Nanobody mutants against a pentapeptide repeat-containing protein from Candidatus Uhrbacteria

Target sequence: MAGGSVHLRSFSDCRFVRCIFSGCDLTGSTFSDCTFEQCDLSGVKLVDCGLRQVRFVRSKLLGVDFTRCTINFFALSFDDCLVESCNFSGLPMKGTKFLDSIVRECVFGRTNLSKSSFERTDLSDSVFHDANLSEADFSRAKNYAICPTTNKVAKAKFSLPEAVSLLRGLDIELE

Starting nanobody, numbered sequentially along the chain: EVQLVESGGGVVQPGGSLRLSCVASRINISTYFMAWYRQTPGNQRDWLATIFLSDSTDYADSVKGRFTVSRDNAKNTVYLQMNSLRPEDTALYYCRDEFSEYWGQGTLVTVSS

The predicted pose of the binder on its target:
Amino acid sequence: MAGGSVHLRSFSDCRFVRCIFSGCDLTGSTFSDCTFEQCDLSGVKLVDCGLRQVRFVRSKLLGVDFTRCTINFFALSFDDCLVESCNFSGLPMKGTKFLDSIVRECVFGRTNLSKSSFERTDLSDSVFHDANLSEADFSRAKNYAICPTTNKVAKAKFSLPEAVSLLRGLDIELE
Amino acid sequence: EVQLVESGGGVVQPGGSLRLSCVASRINISTYFMAWYRQTPGNQRDWLATIFLSDSTDYADSVKGRFTVSRDNAKNTVYLQMNSLRPEDTALYYCRDEFSEYWGQGTLVTVSS
């Protein structure tokens, strides 16, 4: 089950601890029910890669393009992670959790994030456009910039005072 | 360019305590995984402790229960509290971002009678 350097491999129930995958080409590989703990996955290439119930814990992901992943059973989560300059556009990410994390300079264009969670997560410079954020949980999230007229935000949870930032998407002046 | 300045080293007797400090510049430590390492002559640097974004911590078995990592984000400073020091803790101590390749000059801790 434990993986090596990797094209076209399947990993099931693997736990990767303190592994350096930076710059690795994972093209065509599948990860099912895997956990990456204290790993560096910066710059990994995920073309035709399956991520099926993958948990990232205390890990660093810089400059990762998830848009080329296969979407069948696509599911992942982030806990206490640095996620920076990653692209999640167009992905089926219902219920996805980004908890206690820094998620900065990421793109969520046309992403289905309904019922997702960004609890206690710093969203500096991350972009949401045409995303479904219905019922998403932004409790104690900070530094988000979400336009409520171009993203679906029905029943999403926000905390004051940070929720005031939603008004900035309306091109109004606040005093 | 990141700069990390370790301080607080010195000479102590076995069983003693020291508190090391690491002051960072050009980064905000609140967005980094900050770690402590130590090195004895002729050996590779050994990982000791890491403090994560949520302020959760992890320790090497050799120091668990004796060393505590903490940070003060307002002062941009990471600390290592070292208790119950032993002669084998004698080393040059470094802080750094867990995933960086940068190493500072370190601070020397000598435990001897």
């Amino acid at each position: 089950m434990a993986g090596g350097s990797v094209h076209l491999r399947s990993f099931s129930d693997c736990r990767f601890v303190r592994c350096i995958f930076s710059g690795c080409d994972l093209t065509g590989s599948t990860f099912s029910d895997c956990t990456f703990e204290q790993c560096d996955l910066s710059g990994v290439k995920l073309v035709d890669c399956g991520l099926r119930q993958v948990r990232f814990v205390r890990s660093k992901l810089l400059g990762v393009d998830f848009t080329r992943c296969t979407i069948n059973f696509f599911a992942l989560s982030f806990d206490d992670c640095l996620v920076e300059s990653c692209n999640f556009s167009g992905l089926p990410m219902k219920g996805t959790k980004f908890l206690d994390s820094i998620v900065r300079e990421c793109v969520f264009g046309r992403t289905n994030l309904s019922k997702s969670s960004f609890e206690r997560t710093d969203l500096s410079d991350s972009v949401f456009h045409d995303a479904n954020l219905s019922e998403a949980d932004f409790s104690r999230a900070k530094n988000y910039a979400i336009c409520p007229t171009t993203n679906k935000v029905a029943k999403a949870k926000f905390s004051l005072p940070e929720a005031v930032s939603l008004l900035r998407g309306l091109d109004i002046e606040l005093e | 360019e990141v700069q990390l300045v370790e301080s607080g080293g010195g000479v102590v007797q076995p069983g003693g305590s020291l508190r090391l400090s690491c002051v960072a510049s050009r980064i905000n430590i609140s967005t980094y995984f900050m770690a402590w390492y130590r090195q004895t002559p002729g050996n590779q640097r050994d990982w000791l402790a890491t403090i994560f974004l949520s302020d959760s911590t992890d320790y090497a078995d050799s120091v668990k229960g004796r060393f505590t990592v903490s940070r003060d984000n307002a002062k941009n400073t990471v600390y290592l509290q070292m208790n119950s020091l032993r002669p084998e803790d004698t080393a040059l101590y470094y802080c750094r971002d867990e995933f960086s390749e940068y190493w500072g000059q370190g601070t020397l801790v000598t435990v001897s009678s």

All structures and binding outcomes here were computed, so each is a prediction rather than a measurement.

1. The model said that p.Ser54Gly and p.Thr57Lys, both in the binder's CDR2, weakened the interface. Ser54 had hydrogen-bonded to target Asp80 through backbone and side chain, while Thr57 had only grazed target Arg58. The mutant could not be placed reliably. Losing the hydroxyl or loosening the loop may have hurt, as may putting lysine near an arginine. The starting design remained the incumbent.

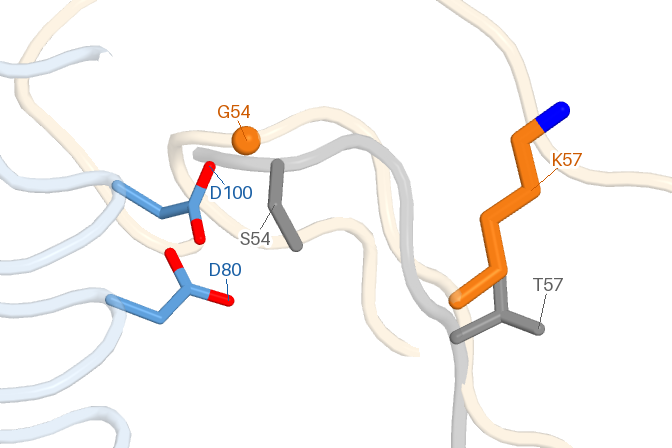
Binder p.Ser54Gly and p.Thr57Lys with target Asp80 and Asp100, showing old side chains in gray, new ones in orange and target residues in blue. Each close-up shows one of several predicted models, with close polar atoms joined by dashes; the discussion ignores those that don't recur across predictions.

2. Introducing p.Ser54Tyr in CDR2 and p.Phe99Ile in CDR3 sharply lowered the binder's predicted affinity. Phe99 had rested against target Gln38, Cys39, Asp40 and Lys60, and no dependable arrangement emerged for the mutant. Isoleucine may have covered that patch poorly, or tyrosine may have disrupted the bonding to target Asp80; the effects could not be separated.

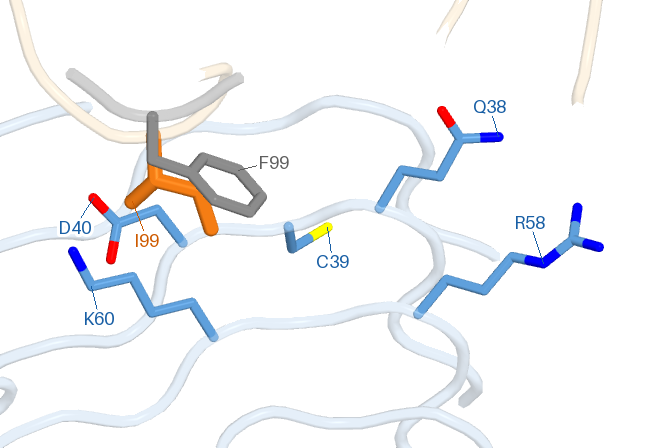
Binder p.Phe99Ile with target Gln38, Cys39, Asp40, Arg58 and Lys60.

3. Against the incumbent, p.Phe33Ser in CDR1 and p.Phe52Ser in CDR2 were predicted to make a far poorer binder. Phe33 had lain against target Arg58 and Ser59, and Phe52 against target Gln38 and Arg58. The mutant's position was uncertain, plausibly because small polar serines could not replace the broad rings around that arginine.

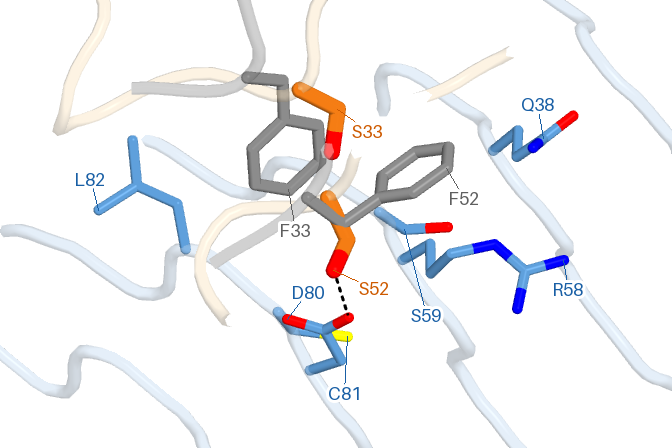
Binder p.Phe33Ser and p.Phe52Ser with target Gln38, Arg58, Ser59 and Asp80 to Leu82.

4. According to the model, p.Ser100Gly in CDR3 strengthened the interface. Neither residue kept a consistent contact with the target, but binder Phe33 now reached target Cys81. Glycine permits backbone angles that serine disfavors, so it may have helped the nearby side chains settle. This mutant became the incumbent.

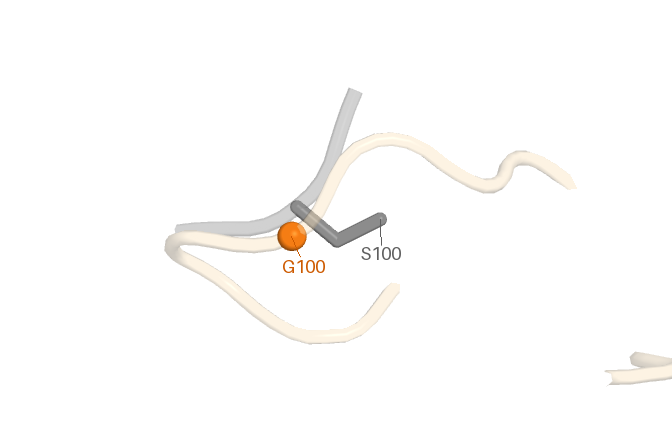
Binder p.Ser100Gly, with no target residue near enough to draw.

5. Introducing p.Leu53Phe into CDR2 greatly lowered the expected affinity. Like leucine, phenylalanine made a backbone hydrogen bond to target Asp80 and touched target Cys81, Leu82 and Ile102. Elsewhere, binder Asp58 lost its hydrogen bond to target Gln38. The larger, rigid ring may have fitted less well, but the contacts did not explain so large a drop.

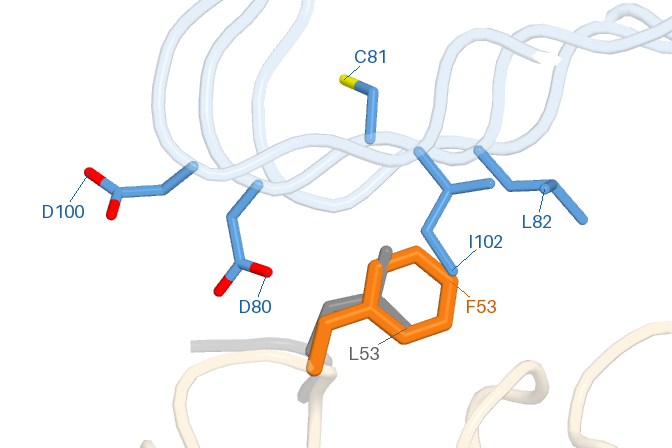
Binder p.Leu53Phe with target Asp80, Cys81, Leu82, Asp100 and Ile102.

6. Compared with the incumbent, p.Asp58Gly in CDR2 was predicted to leave binding about unchanged. It removed a salt bridge to target Arg18 and a hydrogen bond to target Gln38, while binder Glu98 picked up a hydrogen bond to that glutamine. The new bond may have compensated, or the old ones may have offered little over contact with water. The mutation was not kept.

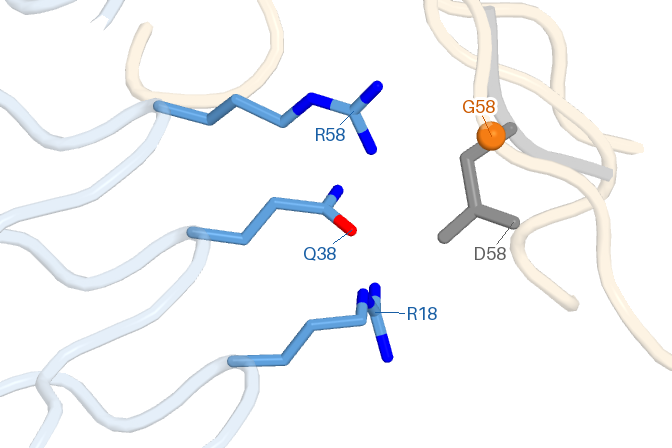
Binder p.Asp58Gly with target Arg18, Gln38 and Arg58.

7. The model said that p.Phe52Thr weakened the interface severely. Threonine still touched target Arg58 and added a hydrogen bond to target Asp80, but no longer reached target Gln38. Binder Ser56 lost its hydrogen bonds to target Arg58 and Asp80, and binder Phe33 left target Cys81. The ring therefore seemed to support its neighbors' contacts as well as its own.

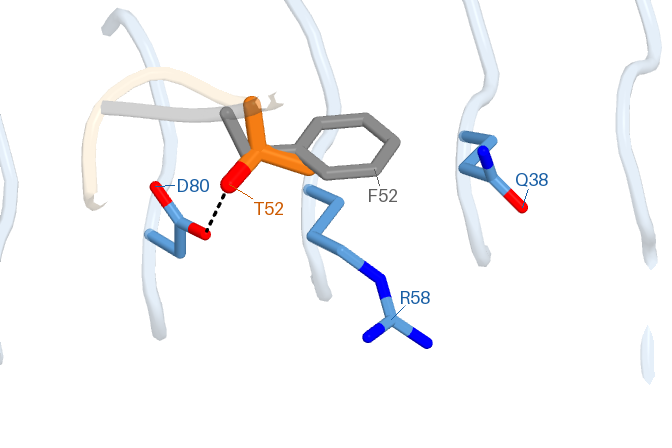
Binder p.Phe52Thr with target Gln38, Arg58 and Asp80.

8. Introducing p.Ile29Val and p.Thr31Gln into CDR1 raised the predicted affinity. Position 29 had no lasting target contact before or after, and Gln31 leaned on target Ile102 as threonine had. A longer side chain or an adjusted loop may have improved the fit, though the contacts showed no clear cause. Both mutations were carried forward.

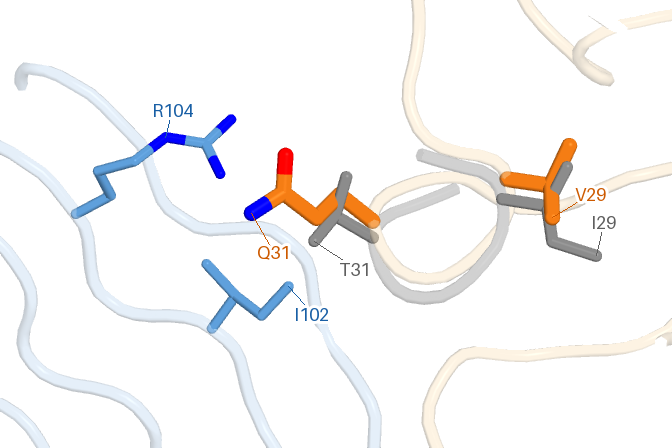
Binder p.Ile29Val and p.Thr31Gln with target Ile102 and Arg104.

9. Against the incumbent, p.Ser54Val in CDR2 and p.Glu98Arg in CDR3 were predicted to make a better binder. Val54 traded serine's hydrogen bonds to target Asp80 for packing against target Asp100. Arg98, replacing a glutamate with no regular partner, hydrogen-bonded to target Gln38 despite approaching the similarly charged target Arg18. Binder Phe33 gained target Leu82, binder Leu53 exchanged target Cys81 for Ser101, and packing against target Gln38 passed from binder Phe99 to binder Asp58. The rearrangement apparently outweighed any repulsion, although neither mutation could be credited alone. Both were kept.

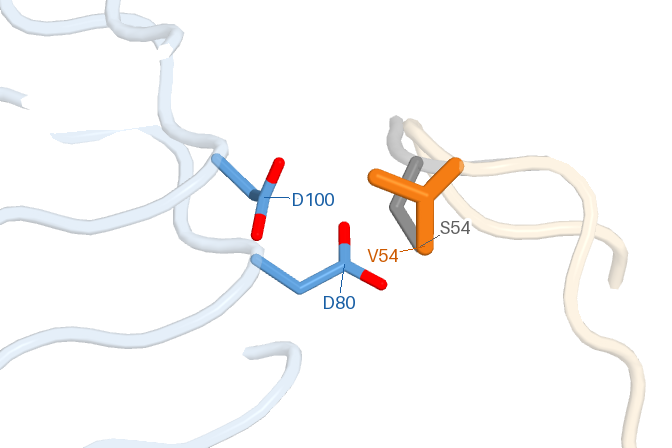
Binder p.Ser54Val with target Asp80 and Asp100.

10. In the model, p.Asp58Tyr weakened the interface greatly. Tyrosine gave up aspartate's links to target Arg18 and Gln38 and lay against target Arg58. Binder Val54 gained target Asp80, but framework Trp47 lost target Arg18, and binder Phe33 and Leu53 both lost target Leu82. Since glycine had earlier been tolerated here, added bulk was a likelier cause than the missing salt bridge.

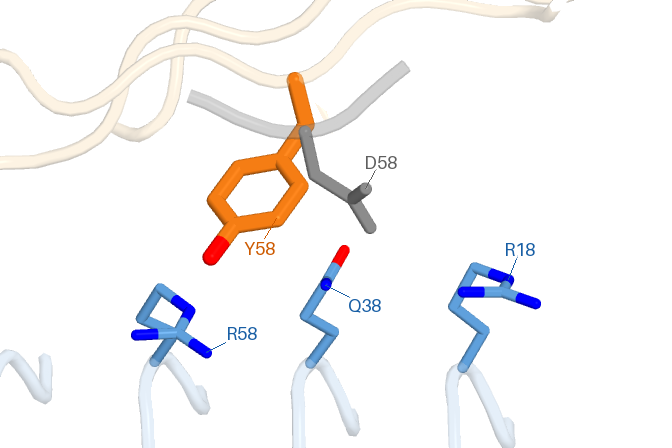
Binder p.Asp58Tyr with target Arg18, Gln38 and Arg58.

11. Introducing p.Phe33Ser and p.Phe99Tyr steeply lowered the binder's computed affinity. In the incumbent, Phe33 spanned target Arg58, Ser59, Cys81 and Leu82, while Phe99 covered target Ile20, Cys39, Asp40 and Lys60. No trustworthy complex was obtained. Serine probably left a gap, and tyrosine's hydroxyl may have been costly to bury.

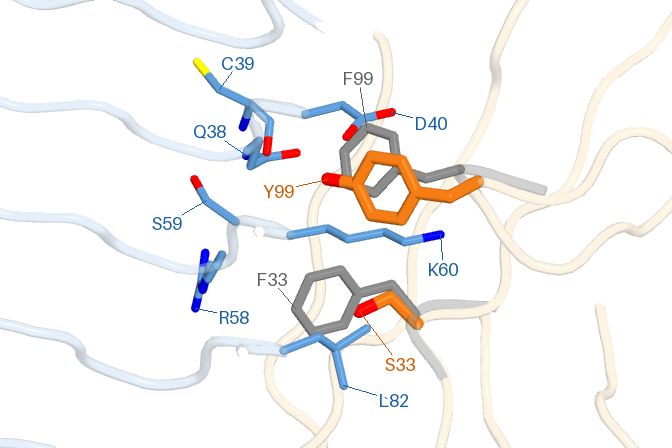
Binder p.Phe33Ser and p.Phe99Tyr, overlaid on the earlier design's pose, with target Gln38 to Asp40, Arg58 to Lys60 and Leu82.

12. Relative to the incumbent, p.Phe33Val and p.Phe99His were predicted to give a much poorer binder. The same two patches lost their phenylalanines, and the mutant's placement was unresolved. A smaller hydrophobic residue paired with a more polar ring seemed insufficient, though either could have caused most of the loss.

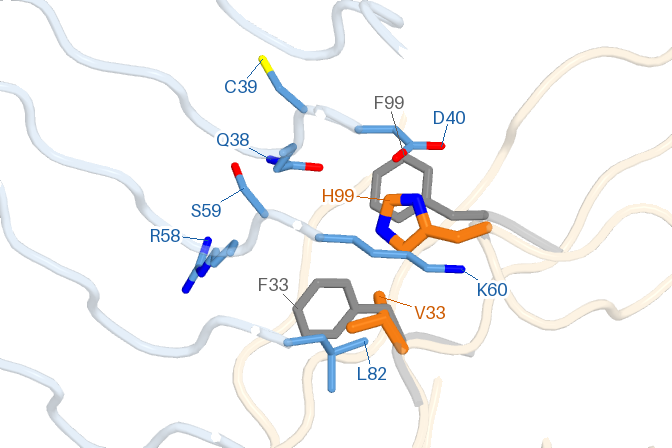
Binder p.Phe33Val and p.Phe99His, overlaid on the earlier design's pose, with target Gln38 to Asp40, Arg58 to Lys60 and Leu82.

13. The model said that p.Phe52Leu weakened the interface drastically. Phenylalanine had sat against target Gln38 and Arg58, whereas the leucine mutant found no convincing position. Hydrophobicity alone appeared inadequate, perhaps because a flat ring better suits the planar ends of glutamine and arginine.

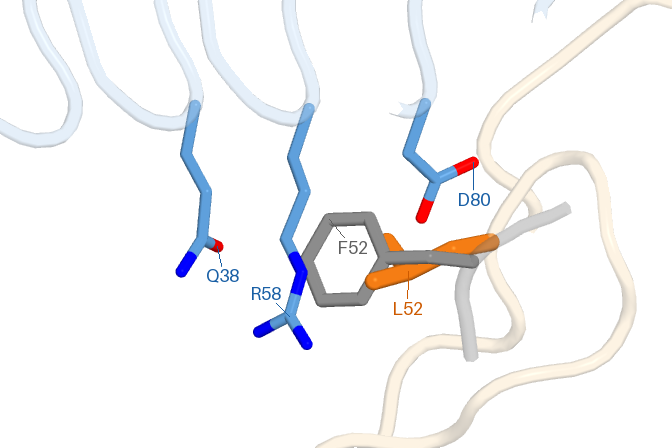
Binder p.Phe52Leu with target Gln38, Arg58 and Asp80.

14. Introducing p.Phe52Tyr lowered the predicted affinity by a wide margin. Tyrosine retained the packing against target Gln38 and Arg58 and hydrogen-bonded to the glutamine, which in turn lost its packing with binder Asp58 and its bond to binder Arg98. The hydroxyl may have crowded a snug site or shed water at a cost the new bond did not repay.

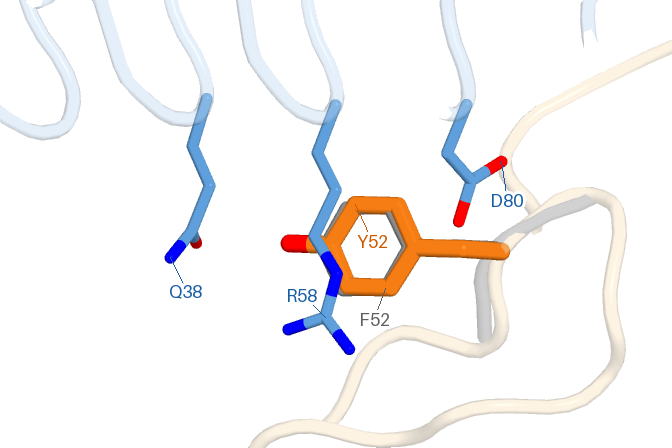
Binder p.Phe52Tyr with target Gln38, Arg58 and Asp80.

15. Against the incumbent, p.Leu53Tyr was predicted to yield a poorer binder. The backbone bond to target Asp80 survived, as did contact with target Ser101 and Ile102, but packing shifted from target Asp80 and Leu82 to Asp100. Binder Val54 gained target Asp80, and binder Arg98 withdrew from target Arg18 and Gln38. As with phenylalanine, a ring seemed to fit here less well than leucine.

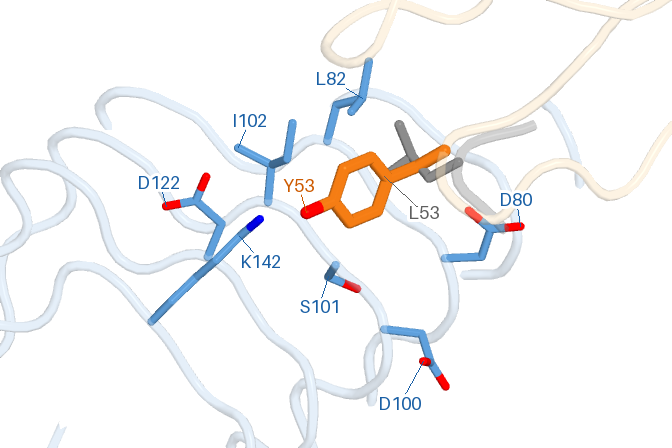
Binder p.Leu53Tyr with target residues including Asp80, Leu82, Asp100, Ser101 and Ile102.

16. The model indicated that p.Tyr32Asp in CDR1 strengthened the interface. Tyrosine had brushed target Leu82 and Arg104, and aspartate only skimmed the leucine. Binder Arg98 lost both its closeness to target Arg18 and its bond to target Gln38, but that had also happened in mutant 15, so the contacts left the gain unexplained. Longer-range attraction to target Arg104 was possible, though no salt bridge appeared. This mutant became the incumbent.

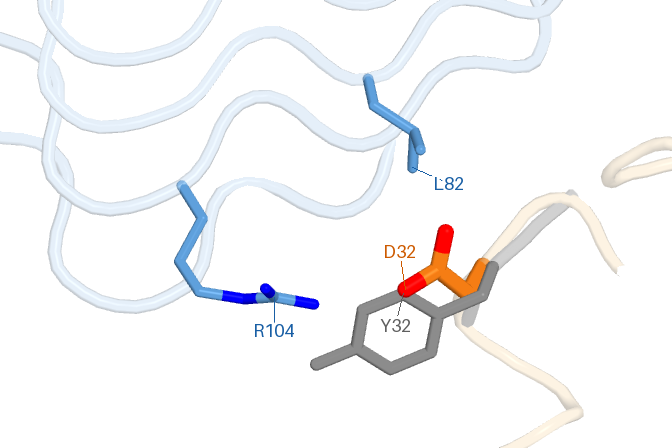
Binder p.Tyr32Asp with target Leu82 and Arg104.

17. Introducing p.Phe99Leu sharply reduced the expected affinity. Leucine held on to target Asp40 and Lys60 but lost Ile20 and Cys39, and binder Phe33 lost a contact it had by then made with target Asp80. This single mutation suggested that the full ring was needed to span the patch.

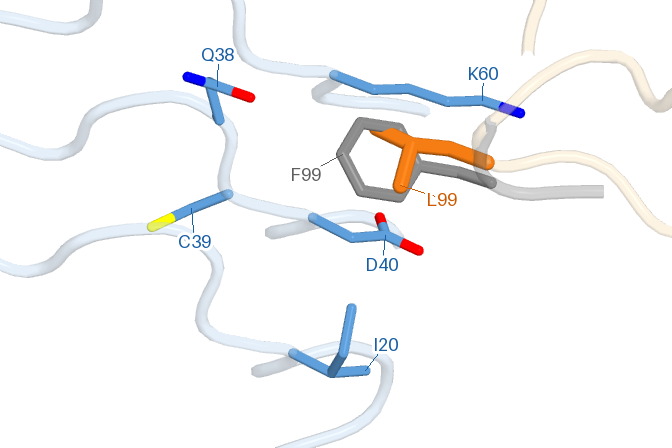
Binder p.Phe99Leu with target Ile20, Gln38, Cys39, Asp40 and Lys60.

18. Compared with the incumbent, p.Phe33Ser in CDR1 and p.Thr57Ser in CDR2 were predicted to make a far poorer binder. Phe33 had covered target Arg58, Ser59, Asp80, Cys81 and Leu82, while Thr57 had scarcely met target Arg58. The mutant had no well-defined binding position. Losing the ring was the likelier cause, though it was not tested alone.

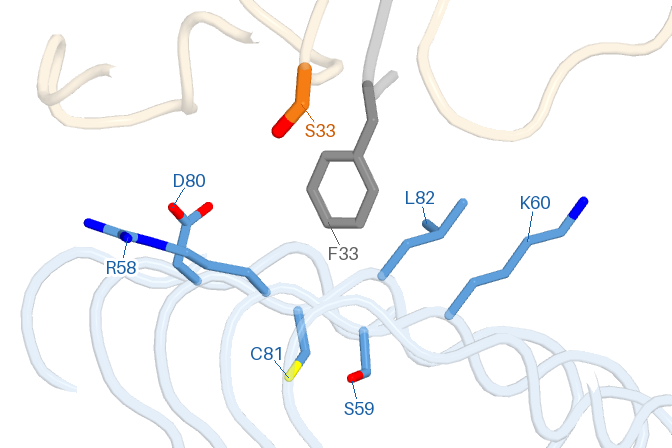
Binder p.Phe33Ser with target Arg58 to Lys60 and Asp80 to Leu82.

The best design overall was mutant 16, carrying p.Ile29Val, p.Thr31Gln, p.Tyr32Asp, p.Ser54Val, p.Glu98Arg and p.Ser100Gly. It was predicted to bind far better than the starting nanobody, with a confidently modelled interface.

Final sequence: EVQLVESGGGVVQPGGSLRLSCVASRINVSQDFMAWYRQTPGNQRDWLATIFLVDSTDYADSVKGRFTVSRDNAKNTVYLQMNSLRPEDTALYYCRDRFGEYWGQGTLVTVSS

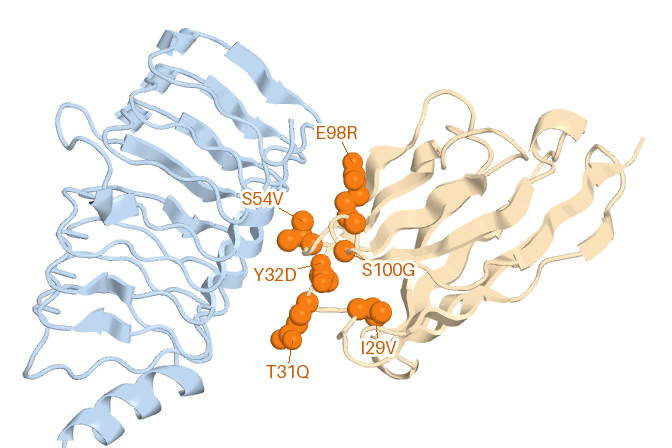
The whole final complex, with the target in pale blue, the binder in pale orange and side chains that differ from the start as orange spheres.

The predictions favored a binder built around three phenylalanines: Phe33 across target Arg58, Ser59 and Asp80 to Leu82; Phe52 against target Gln38 and Arg58; and Phe99 over target Ile20, Cys39, Asp40 and Lys60. Every mutant replacing one fared far worse, even with tyrosine at 52, although position 33 was never changed alone. At binder position 53 they preferred leucine to an aromatic ring, with its backbone bonded to target Asp80 and its side chain against target Leu82 and Ile102.

Around this core, binder Trp47 and Asp58 met target Arg18, and binder Ser56 hydrogen-bonded to target Arg58. Binder position 58 accepted aspartate or glycine, but bulky tyrosine was disfavored. The predicted gains came from the surrounding positions: glycine at 100, aspartate at 32, valine at 29 with glutamine at 31, and valine at 54 with arginine at 98. Overall, the predictions favored tuning these loop positions while preserving the core's shape, and disfavored trading its packing for a new hydrogen bond.